The target is a fibronectin type-III domain of mouse receptor-type tyrosine-protein phosphatase delta.

Target sequence: FAKNFHVKAVMKTSVLLSWEIPENYNSAMPFKILYDDGKMVEEVDGRATQKLIVNLKPEKSYSFVLTNRGNSAGGLQHRVTAKTAPD

Starting antibody Fv, with VH and VL each numbered sequentially: VH: EVQLLESGGGLVQPGGSLRLSCAASGFTIDDYSISWVRQAPGKGLEWVSSIGYGFGSTYYADSVKGRFTISRDNSKNTLYLQMNSLRAEDTAVYYCARADPDFDFSDRGFAVWGQGTTVTVSS VL: QAVLTQPASLSASPGASASLTCTLRSGIDVGDVLIYWYQQKPGSPPQYLLRYLMDSFKQQGSGVPSRFSGSKDASANAGILLISGLQSEDEADYYCMIENPSVRVFGGGTKLTVL

A model of the two together, with the target as the first chain:
Amino acid sequence: FAKNFHVKAVMKTSVLLSWEIPENYNSAMPFKILYDDGKMVEEVDGRATQKLIVNLKPEKSYSFVLTNRGNSAGGLQHRVTAKTAPD
Amino acid sequence: EVQLLESGGGLVQPGGSLRLSCAASGFTIDDYSISWVRQAPGKGLEWVSSIGYGFGSTYYADSVKGRFTISRDNSKNTLYLQMNSLRAEDTAVYYCARADPDFDFSDRGFAVWGQGTTVTVSS
Amino acid sequence: QAVLTQPASLSASPGASASLTCTLRSGIDVGDVLIYWYQQKPGSPPQYLLRYLMDSFKQQGSGVPSRFSGSKDASANAGILLISGLQSEDEADYYCMIENPSVRVFGGGTKLTVL
């Protein structure tokens, strides 16, 4: 599963997230990024190591959860928080 | 060699239906997000629809929601666009397009394109 | 209220530079979005050129010459495709695109003429 899930950059209405993929990870399994209290879901290619999340409100704190397809059955997840920049 | 080949275009009357196909070769279609992009004669590009790989979601432009359905058949390595309730403004060349895994896995840019298939909606 | 606005045409001389603009509508800050650029020659499908968010987050398309580059003009709220050392083969239509989480939006395109 992915590791070192972290915030790489913070902007007014977007956040750039980054992580690392172990060499033996099965890239055929997509990730999901959940945010806005689980209301928003981004699907992410299992080979990707970055994702820009857009259409955020300025000066607002967000919690982002990176998870694998097994999350509905107790899959793995990582969480980071970021506050978007002032308008 | 990675290739996409569109087919199924033709002349259809307003209100009619047509199914476009996009045959993939050199890669497994279920491993990639794939999209339909269209271009009306003498006009610019317009994104139509996308499907995520595996059990990924489907997405549609507002102009086609409720009328078009994107799908794939993994056994034929083929993407489809079912177009119903066609209108004159749907007249275009329809391309299928895929992200290139060597440089665009983090988003859904369009690095690999087919040659297009032409749909004409006319009475 | 087009999301992305591009001038319909632009002309420049061989060997000069062309600066193609892609202006975002009010309410979308150009600094916050990843901008993709495509080239299309007559009778051919589009070709991916590059994407640009910032200097530390950008990507050149495979085989795309380094004389193509991306940037942004924050004061104009615009993405910029710079083509330096213009060649006759650069005569084409150029499209910008952004991805909103569930949709993609293209600009109207700019026809670049090299004279």

Every structure and every change in binding described here is computed rather than measured.

## VL Asp32 and Pro101

Is the mutant with VL Asp32 to Leu and VL Pro101 to Ile better than, worse than or the same as the starting design? Far worse, by prediction, so the start remains the running best.

Asp32 hydrogen-bonds to target Thr13 and Ser14, while Pro101 rests against target Val54 and Asn55. Leucine's side chain cannot hydrogen-bond, which may matter, but the mutant cannot be placed reliably on the target, so its contacts are unknown.

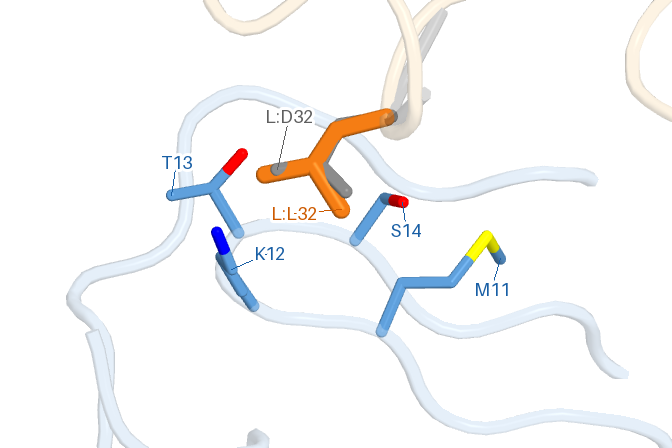
VL Asp32 to Leu, laid onto the earlier design's pose, with the old side chain gray, the new one orange and target Met11 through Ser14 blue. Throughout, dashed lines are the polar contacts of just the one model drawn; the text goes by what most predictions agree on, which may be fewer bonds.

## VH Phe105 and VL Asp32

Following VH Phe105 to Tyr and VL Asp32 to His, how does the binder compare with the running best? It is predicted to bind far worse and is dropped.

Phe105 lies against target Asp45, Arg47 and Ala48. Histidine may be too bulky for Asp32's place beside target Thr13, but no dependable structure emerges to show this, and either replacement could be responsible.

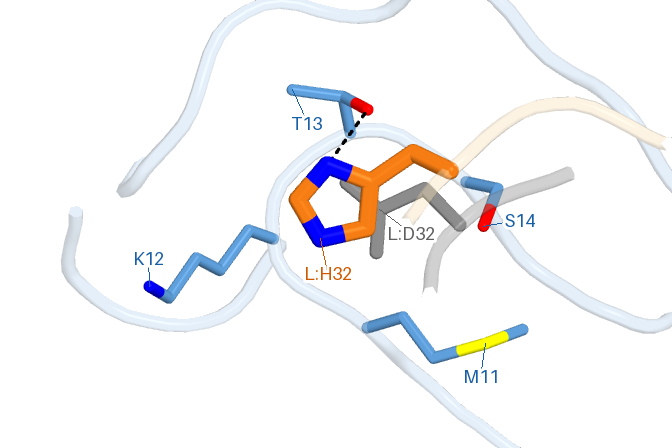
VL Asp32 to His beside target Met11, Lys12, Thr13 and Ser14.

## VH Phe55 and VL Phe57

Do VH Phe55 to Tyr and VL Phe57 to Tyr make a weaker or stronger partner? Apparently neither, as modelled, so the running best stands.

Phe55 only grazes target Glu43, whereas Tyr55 meets target Ala28 and Met29, bonding backbone to backbone with Ala28. Tyr57 keeps phenylalanine's contacts with target Leu16 and Gln50. The added contacts bring no evident benefit.

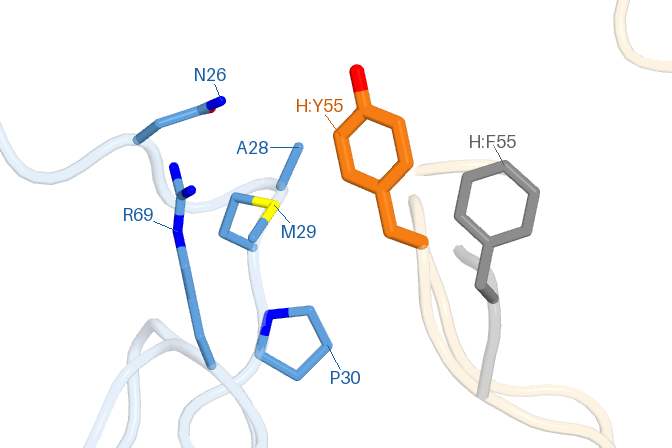
VH Phe55 to Tyr near target Ala28, Met29 and Pro30.

## VH Phe103 and VL Pro101

Is the mutant with VH Phe103 to Arg and VL Pro101 to Arg better, worse or the same? Better in predicted binding, and it becomes the running best.

In CDR-L3, Arg101 trades proline's contacts for a hydrogen bond to target Tyr35, packing against Met40 and a salt bridge with Glu42. In CDR-H3, Phe103 has no lasting contact, and Arg103 merely brushes target Arg47 through Thr49. This suggests a benefit from a long, positive side chain at VL 101, though the replacements are not tested apart.

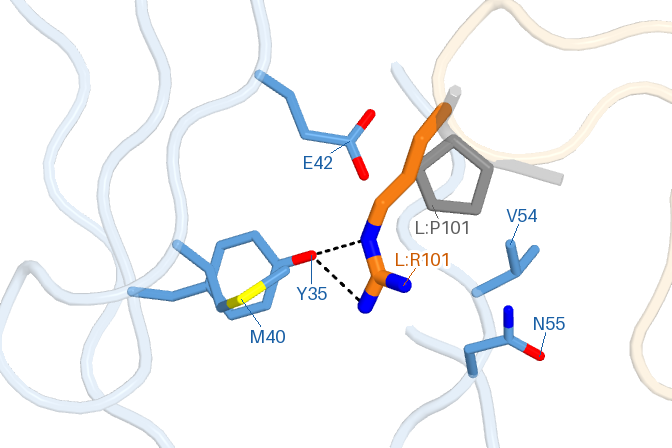
VL Pro101 to Arg with target Tyr35, Met40, Glu42, Val54 and Asn55.

## VH Arg108 and VL Arg101

After VH Arg108 to Phe and VL Arg101 to Lys, how does binding compare? It is computed to be worse, so both arginines stay.

Neither residue at VH 108 engages the target steadily here. Lys101 still reaches target Tyr35 and Met40 and adds a bond to the Val54 backbone, but the Glu42 salt bridge is absent. VH Tyr53 also loses a bond to the target Met29 backbone. No single cause is clear.

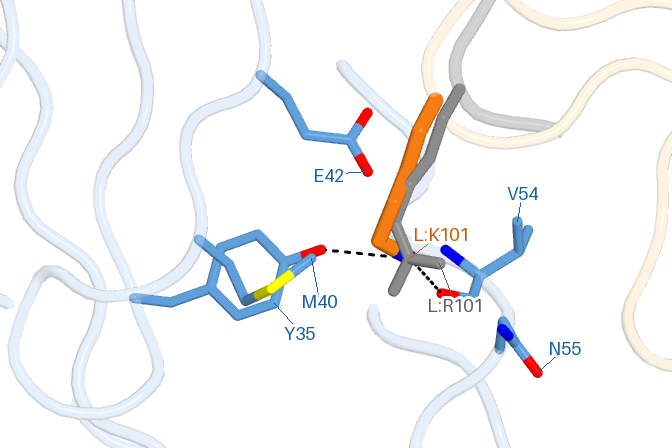
VL Arg101 to Lys with target Tyr35, Met40, Glu42 and Val54.

## VL Phe57 and Glu99

Is the mutant with VL Phe57 to Tyr and VL Glu99 to Tyr a weaker or stronger partner? Much weaker, the prediction says, and it is set aside.

Position 57 still lies against target Leu16 and Gln50, and position 99 still skims target Lys51 and Val54. These contacts do not explain the drop. Since Tyr57 is tolerated in an earlier pairing, bulk at 99 is a plausible suspect.

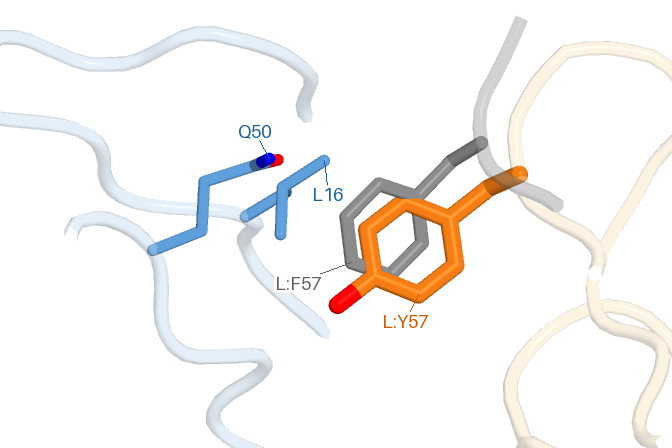
VL Phe57 to Tyr beside target Leu16 and Gln50.

## VH Arg108 and VL Phe57

With VH Arg108 to Lys and VL Phe57 to Trp, is binding better, worse or the same? Worse, as computed, and neither is kept.

Lys108, like arginine here, makes no stable contact. Trp57 retains target Leu16 and Gln50 and extends to Lys8. The larger ring touches more of the target, so its contacts leave the loss unexplained.

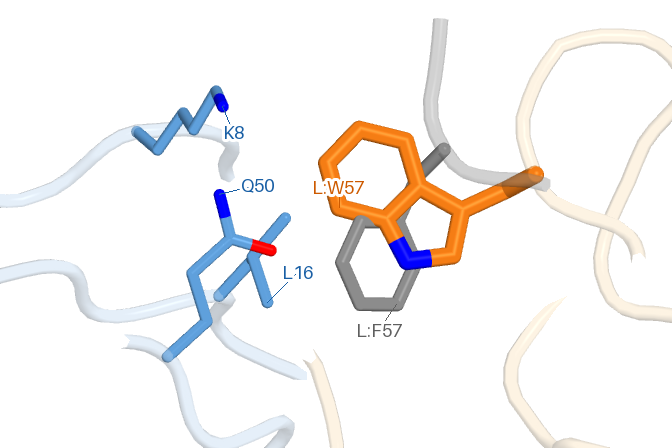
VL Phe57 to Trp with target Lys8, Leu16 and Gln50.

## VH Phe105 and VL Asp32 again

Following VH Phe105 to His and VL Asp32 to Thr, how does the binder compare? It is expected to bind comparably, leaving the running best unchanged.

Phe105 now rests against target Gln50, a contact that histidine loosens. Thr32 keeps hydrogen bonds to target Thr13 and Ser14 but gives up aspartate's bonds to the loop's backbone. A small polar side chain may be enough here.

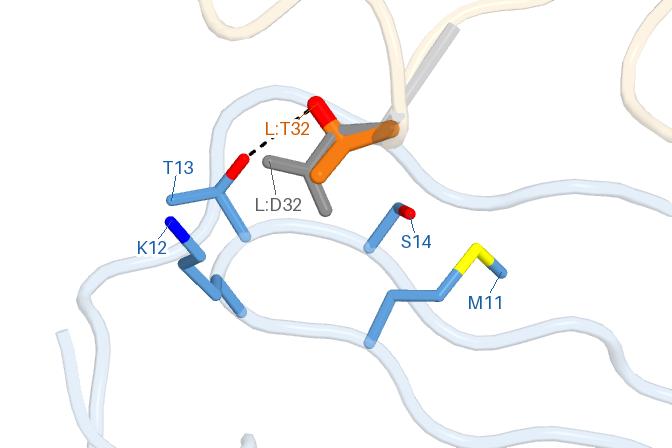
VL Asp32 to Thr beside target Met11 through Ser14.

## VH Ser106 and VL Phe57

Do VH Ser106 to Gly and VL Phe57 to Tyr give a weaker or stronger partner? Weaker, it appears from the prediction, so neither carries forward.

Ser106 sits against target Val44 and bonds backbone to backbone with Gln50, whereas Gly106 makes only glancing contacts. Tyr57 keeps target Leu16 but loses Gln50. Glycine's flexibility may loosen CDR-H3, although its effect is not isolated.

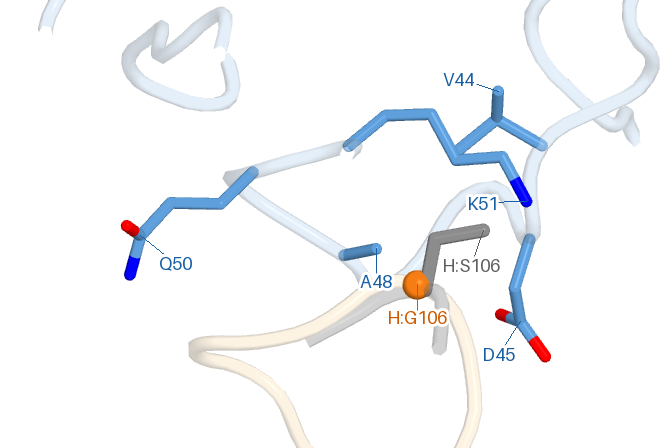
VH Ser106 to Gly among target Val44, Asp45, Ala48 and Gln50.

## VL Asn100 and Arg101

Is the mutant with VL Asn100 to Leu and VL Arg101 to Tyr better, worse or the same? Worse in modelled binding, and the running best holds.

Asn100 packs against target Val54, which Leu100 hardly reaches. Tyr101 keeps target Met40 but loses the Tyr35 hydrogen bond and Glu42 salt bridge. A neutral ring probably suits this partly acidic patch less well than arginine.

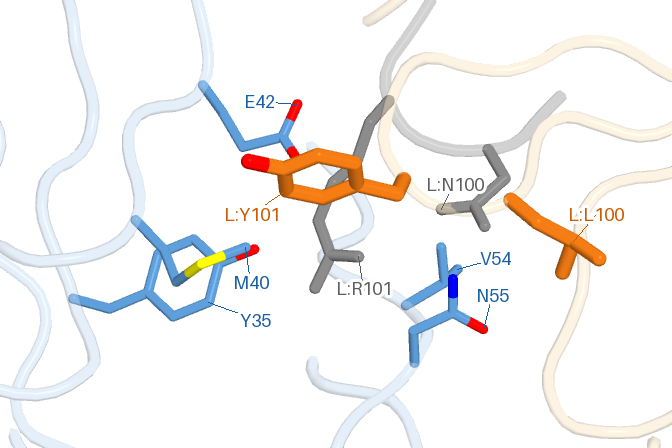
VL Arg101 to Tyr and Asn100 to Leu with target Tyr35, Met40, Glu42 and Val54.

## VL Val33 and Glu99

After VL Val33 to Tyr and VL Glu99 to Ala, how does the binder compare? It is predicted to bind far better and becomes the running best.

In CDR-L1, Val33 scarcely meets target Leu52, while Tyr33 settles against Val54, and neighbouring VL Asp32 gains contacts with target Ser14. Ala99, like glutamate, only brushes the target. The ring may cover a hydrophobic surface while alanine makes room or removes a poorly placed charge, but their shares are unknown.

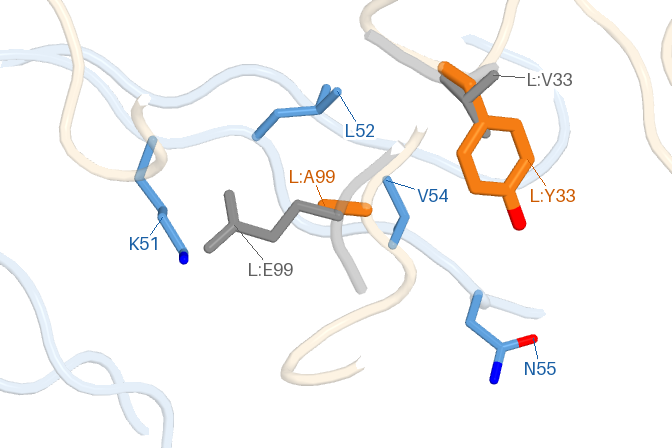
VL Val33 to Tyr and Glu99 to Ala with target Lys51, Leu52, Val54 and Asn55.

## VH Tyr53 and VL Asp32

Is the mutant with VH Tyr53 to Ala and VL Asp32 to Glu a weaker or stronger partner? Weaker, as modelled, so it is dropped.

Alanine loses tyrosine's packing against target Pro30 and Asp45 and its bond to the Gly46 backbone. Glu32 preserves most of aspartate's hydrogen bonds, but VL Asp29 loses its salt bridge with target Lys12. The missing ring and the longer acid could both contribute.

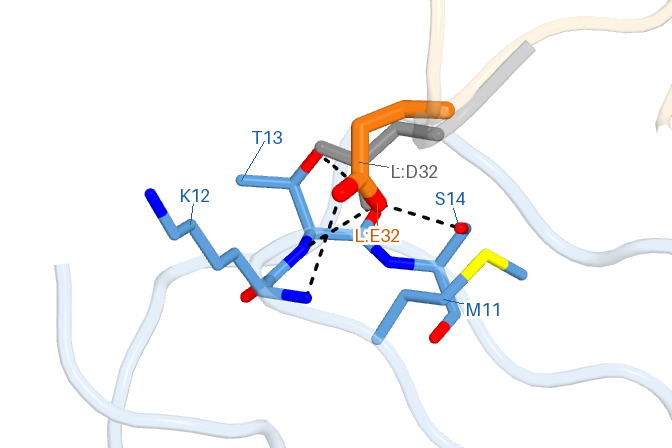
VL Asp32 to Glu beside target Lys12, Thr13 and Ser14.

## VL Tyr33 and Arg101

With VL Tyr33 to Gly and VL Arg101 to Lys, is binding better, worse or the same? Far worse, by prediction, and neither is kept.

Gly33 abandons the packing against target Val54. Lys101 keeps the bond to target Tyr35 and loses Met40, but gains a Glu42 salt bridge and a bond to the Val54 backbone. With lysine so well engaged, removal of the ring seems the likelier main cost.

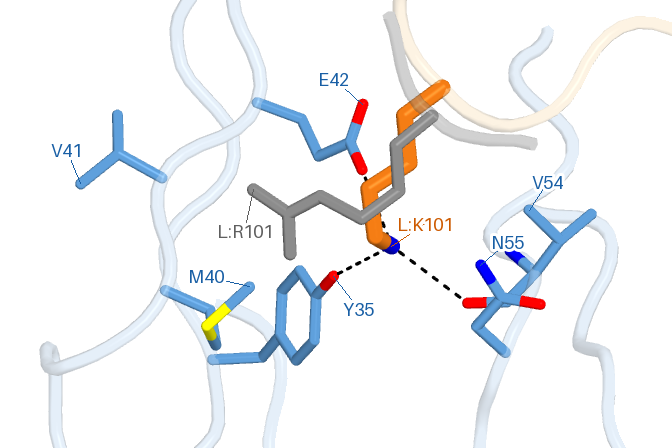
VL Arg101 to Lys with target Tyr35, Met40, Glu42 and Val54.

## VH Tyr53 and VL Leu53

Following VH Tyr53 to Arg and VL Leu53 to Ile, how does the binder compare? It is computed to bind far worse, so the running best stands.

VH Arg53 hydrogen-bonds to target Ser27, but loses tyrosine's contacts with Pro30 and Gly46 and lies close to target Arg47. VL Ile53 meets target Leu52 as leucine does. Repulsion between the arginines is a plausible contributor.

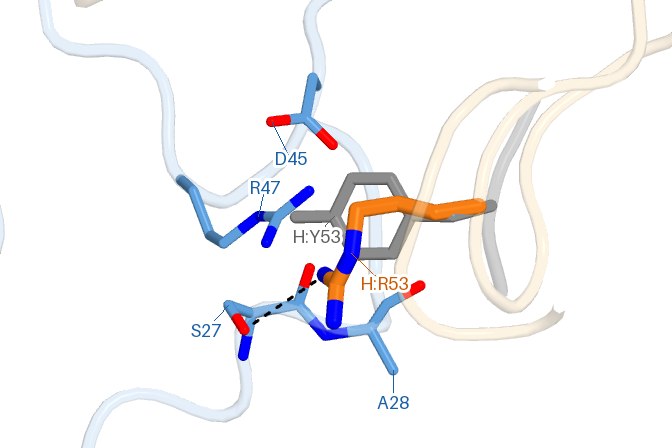
VH Tyr53 to Arg near target Ser27, Asp45 and Arg47, with the old binder laid onto the new pose.

## VL Leu34 and Phe57

Do VL Leu34 to Val and VL Phe57 to Ser make a weaker or stronger partner? Stronger, the prediction suggests, and this mutant becomes the running best.

In CDR-L2, Ser57 exchanges the ring's packing against target Leu16 and Gln50 for a hydrogen bond to Gln50. Position 34 just grazes target Leu52 either way. A small hydroxyl side chain may suit the glutamine better than a ring, though Val34 could help indirectly.

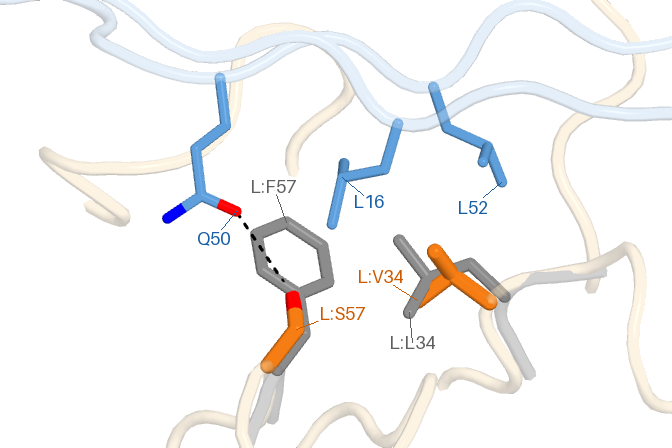
VL Phe57 to Ser and Leu34 to Val with target Leu16, Gln50 and Leu52.

## VH Asp104 and Arg108

Is the mutant with VH Asp104 to Lys and VH Arg108 to Asn better, worse or the same? About the same in predicted binding, so it is not adopted.

Position 104 holds target Thr49 and Gln50 through its backbone before and after, which may explain why reversing its charge is tolerated. Arg108 now pairs with target Asp45 but also lies near target Arg47. Asn108 contacts neither, perhaps shedding attraction and repulsion together.

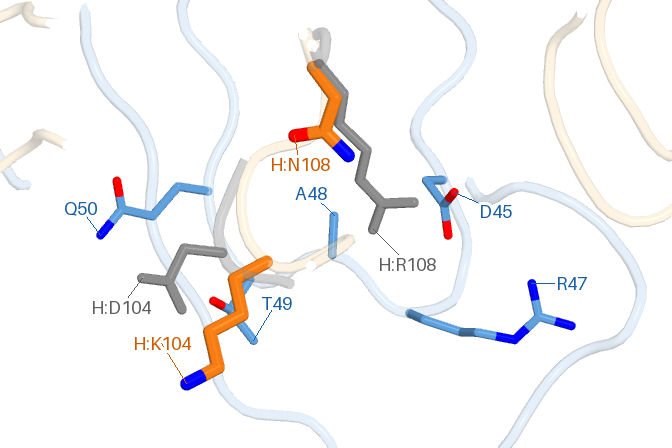
VH Asp104 to Lys and Arg108 to Asn with target Asp45, Arg47, Thr49 and Gln50.

## What the target wants

The overall best carries VH Phe103 to Arg, along with VL Val33 to Tyr, Leu34 to Val, Phe57 to Ser, Glu99 to Ala and Pro101 to Arg. It is predicted to bind far better than the start, with a confidently modelled interface.

Its sequence: VH: EVQLLESGGGLVQPGGSLRLSCAASGFTIDDYSISWVRQAPGKGLEWVSSIGYGFGSTYYADSVKGRFTISRDNSKNTLYLQMNSLRAEDTAVYYCARADPDRDFSDRGFAVWGQGTTVTVSS VL: QAVLTQPASLSASPGASASLTCTLRSGIDVGDYVIYWYQQKPGSPPQYLLRYLMDSSKQQGSGVPSRFSGSKDASANAGILLISGLQSEDEADYYCMIANRSVRVFGGGTKLTVL

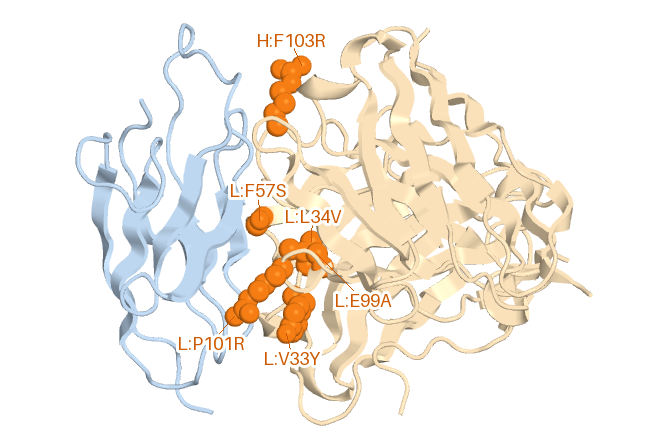
The whole final complex, with the target pale blue, the binder pale orange and side chains that differ from the start as orange spheres.

In VL, the predictions favor a small polar residue at 32, aspartate or possibly threonine, against the target's Lys12 through Ser14 loop, with Asp29 pairing with target Lys12. They favor tyrosine at 33 over target Val54, Asn100 beside target Asn55, serine at 57 for target Gln50, arginine at 101 toward target Glu42, and a small residue at 99.

In VH, they favor aromatic Tyr53 against target Pro30 and Asp45. CDR-H3 holds target Thr49 and Gln50 through the backbones of residues 104 and 106, while Asp107 pairs with target Lys51. The side chains at 104 and 105 appear to allow some variation.

The predictions lean against bulky residues at VL 32 and 99, glycine at VL 33 or VH 106, lysine or tyrosine at VL 101, and alanine or a positive charge at VH 53. Because the replacements all come in pairs, each preference remains an inference.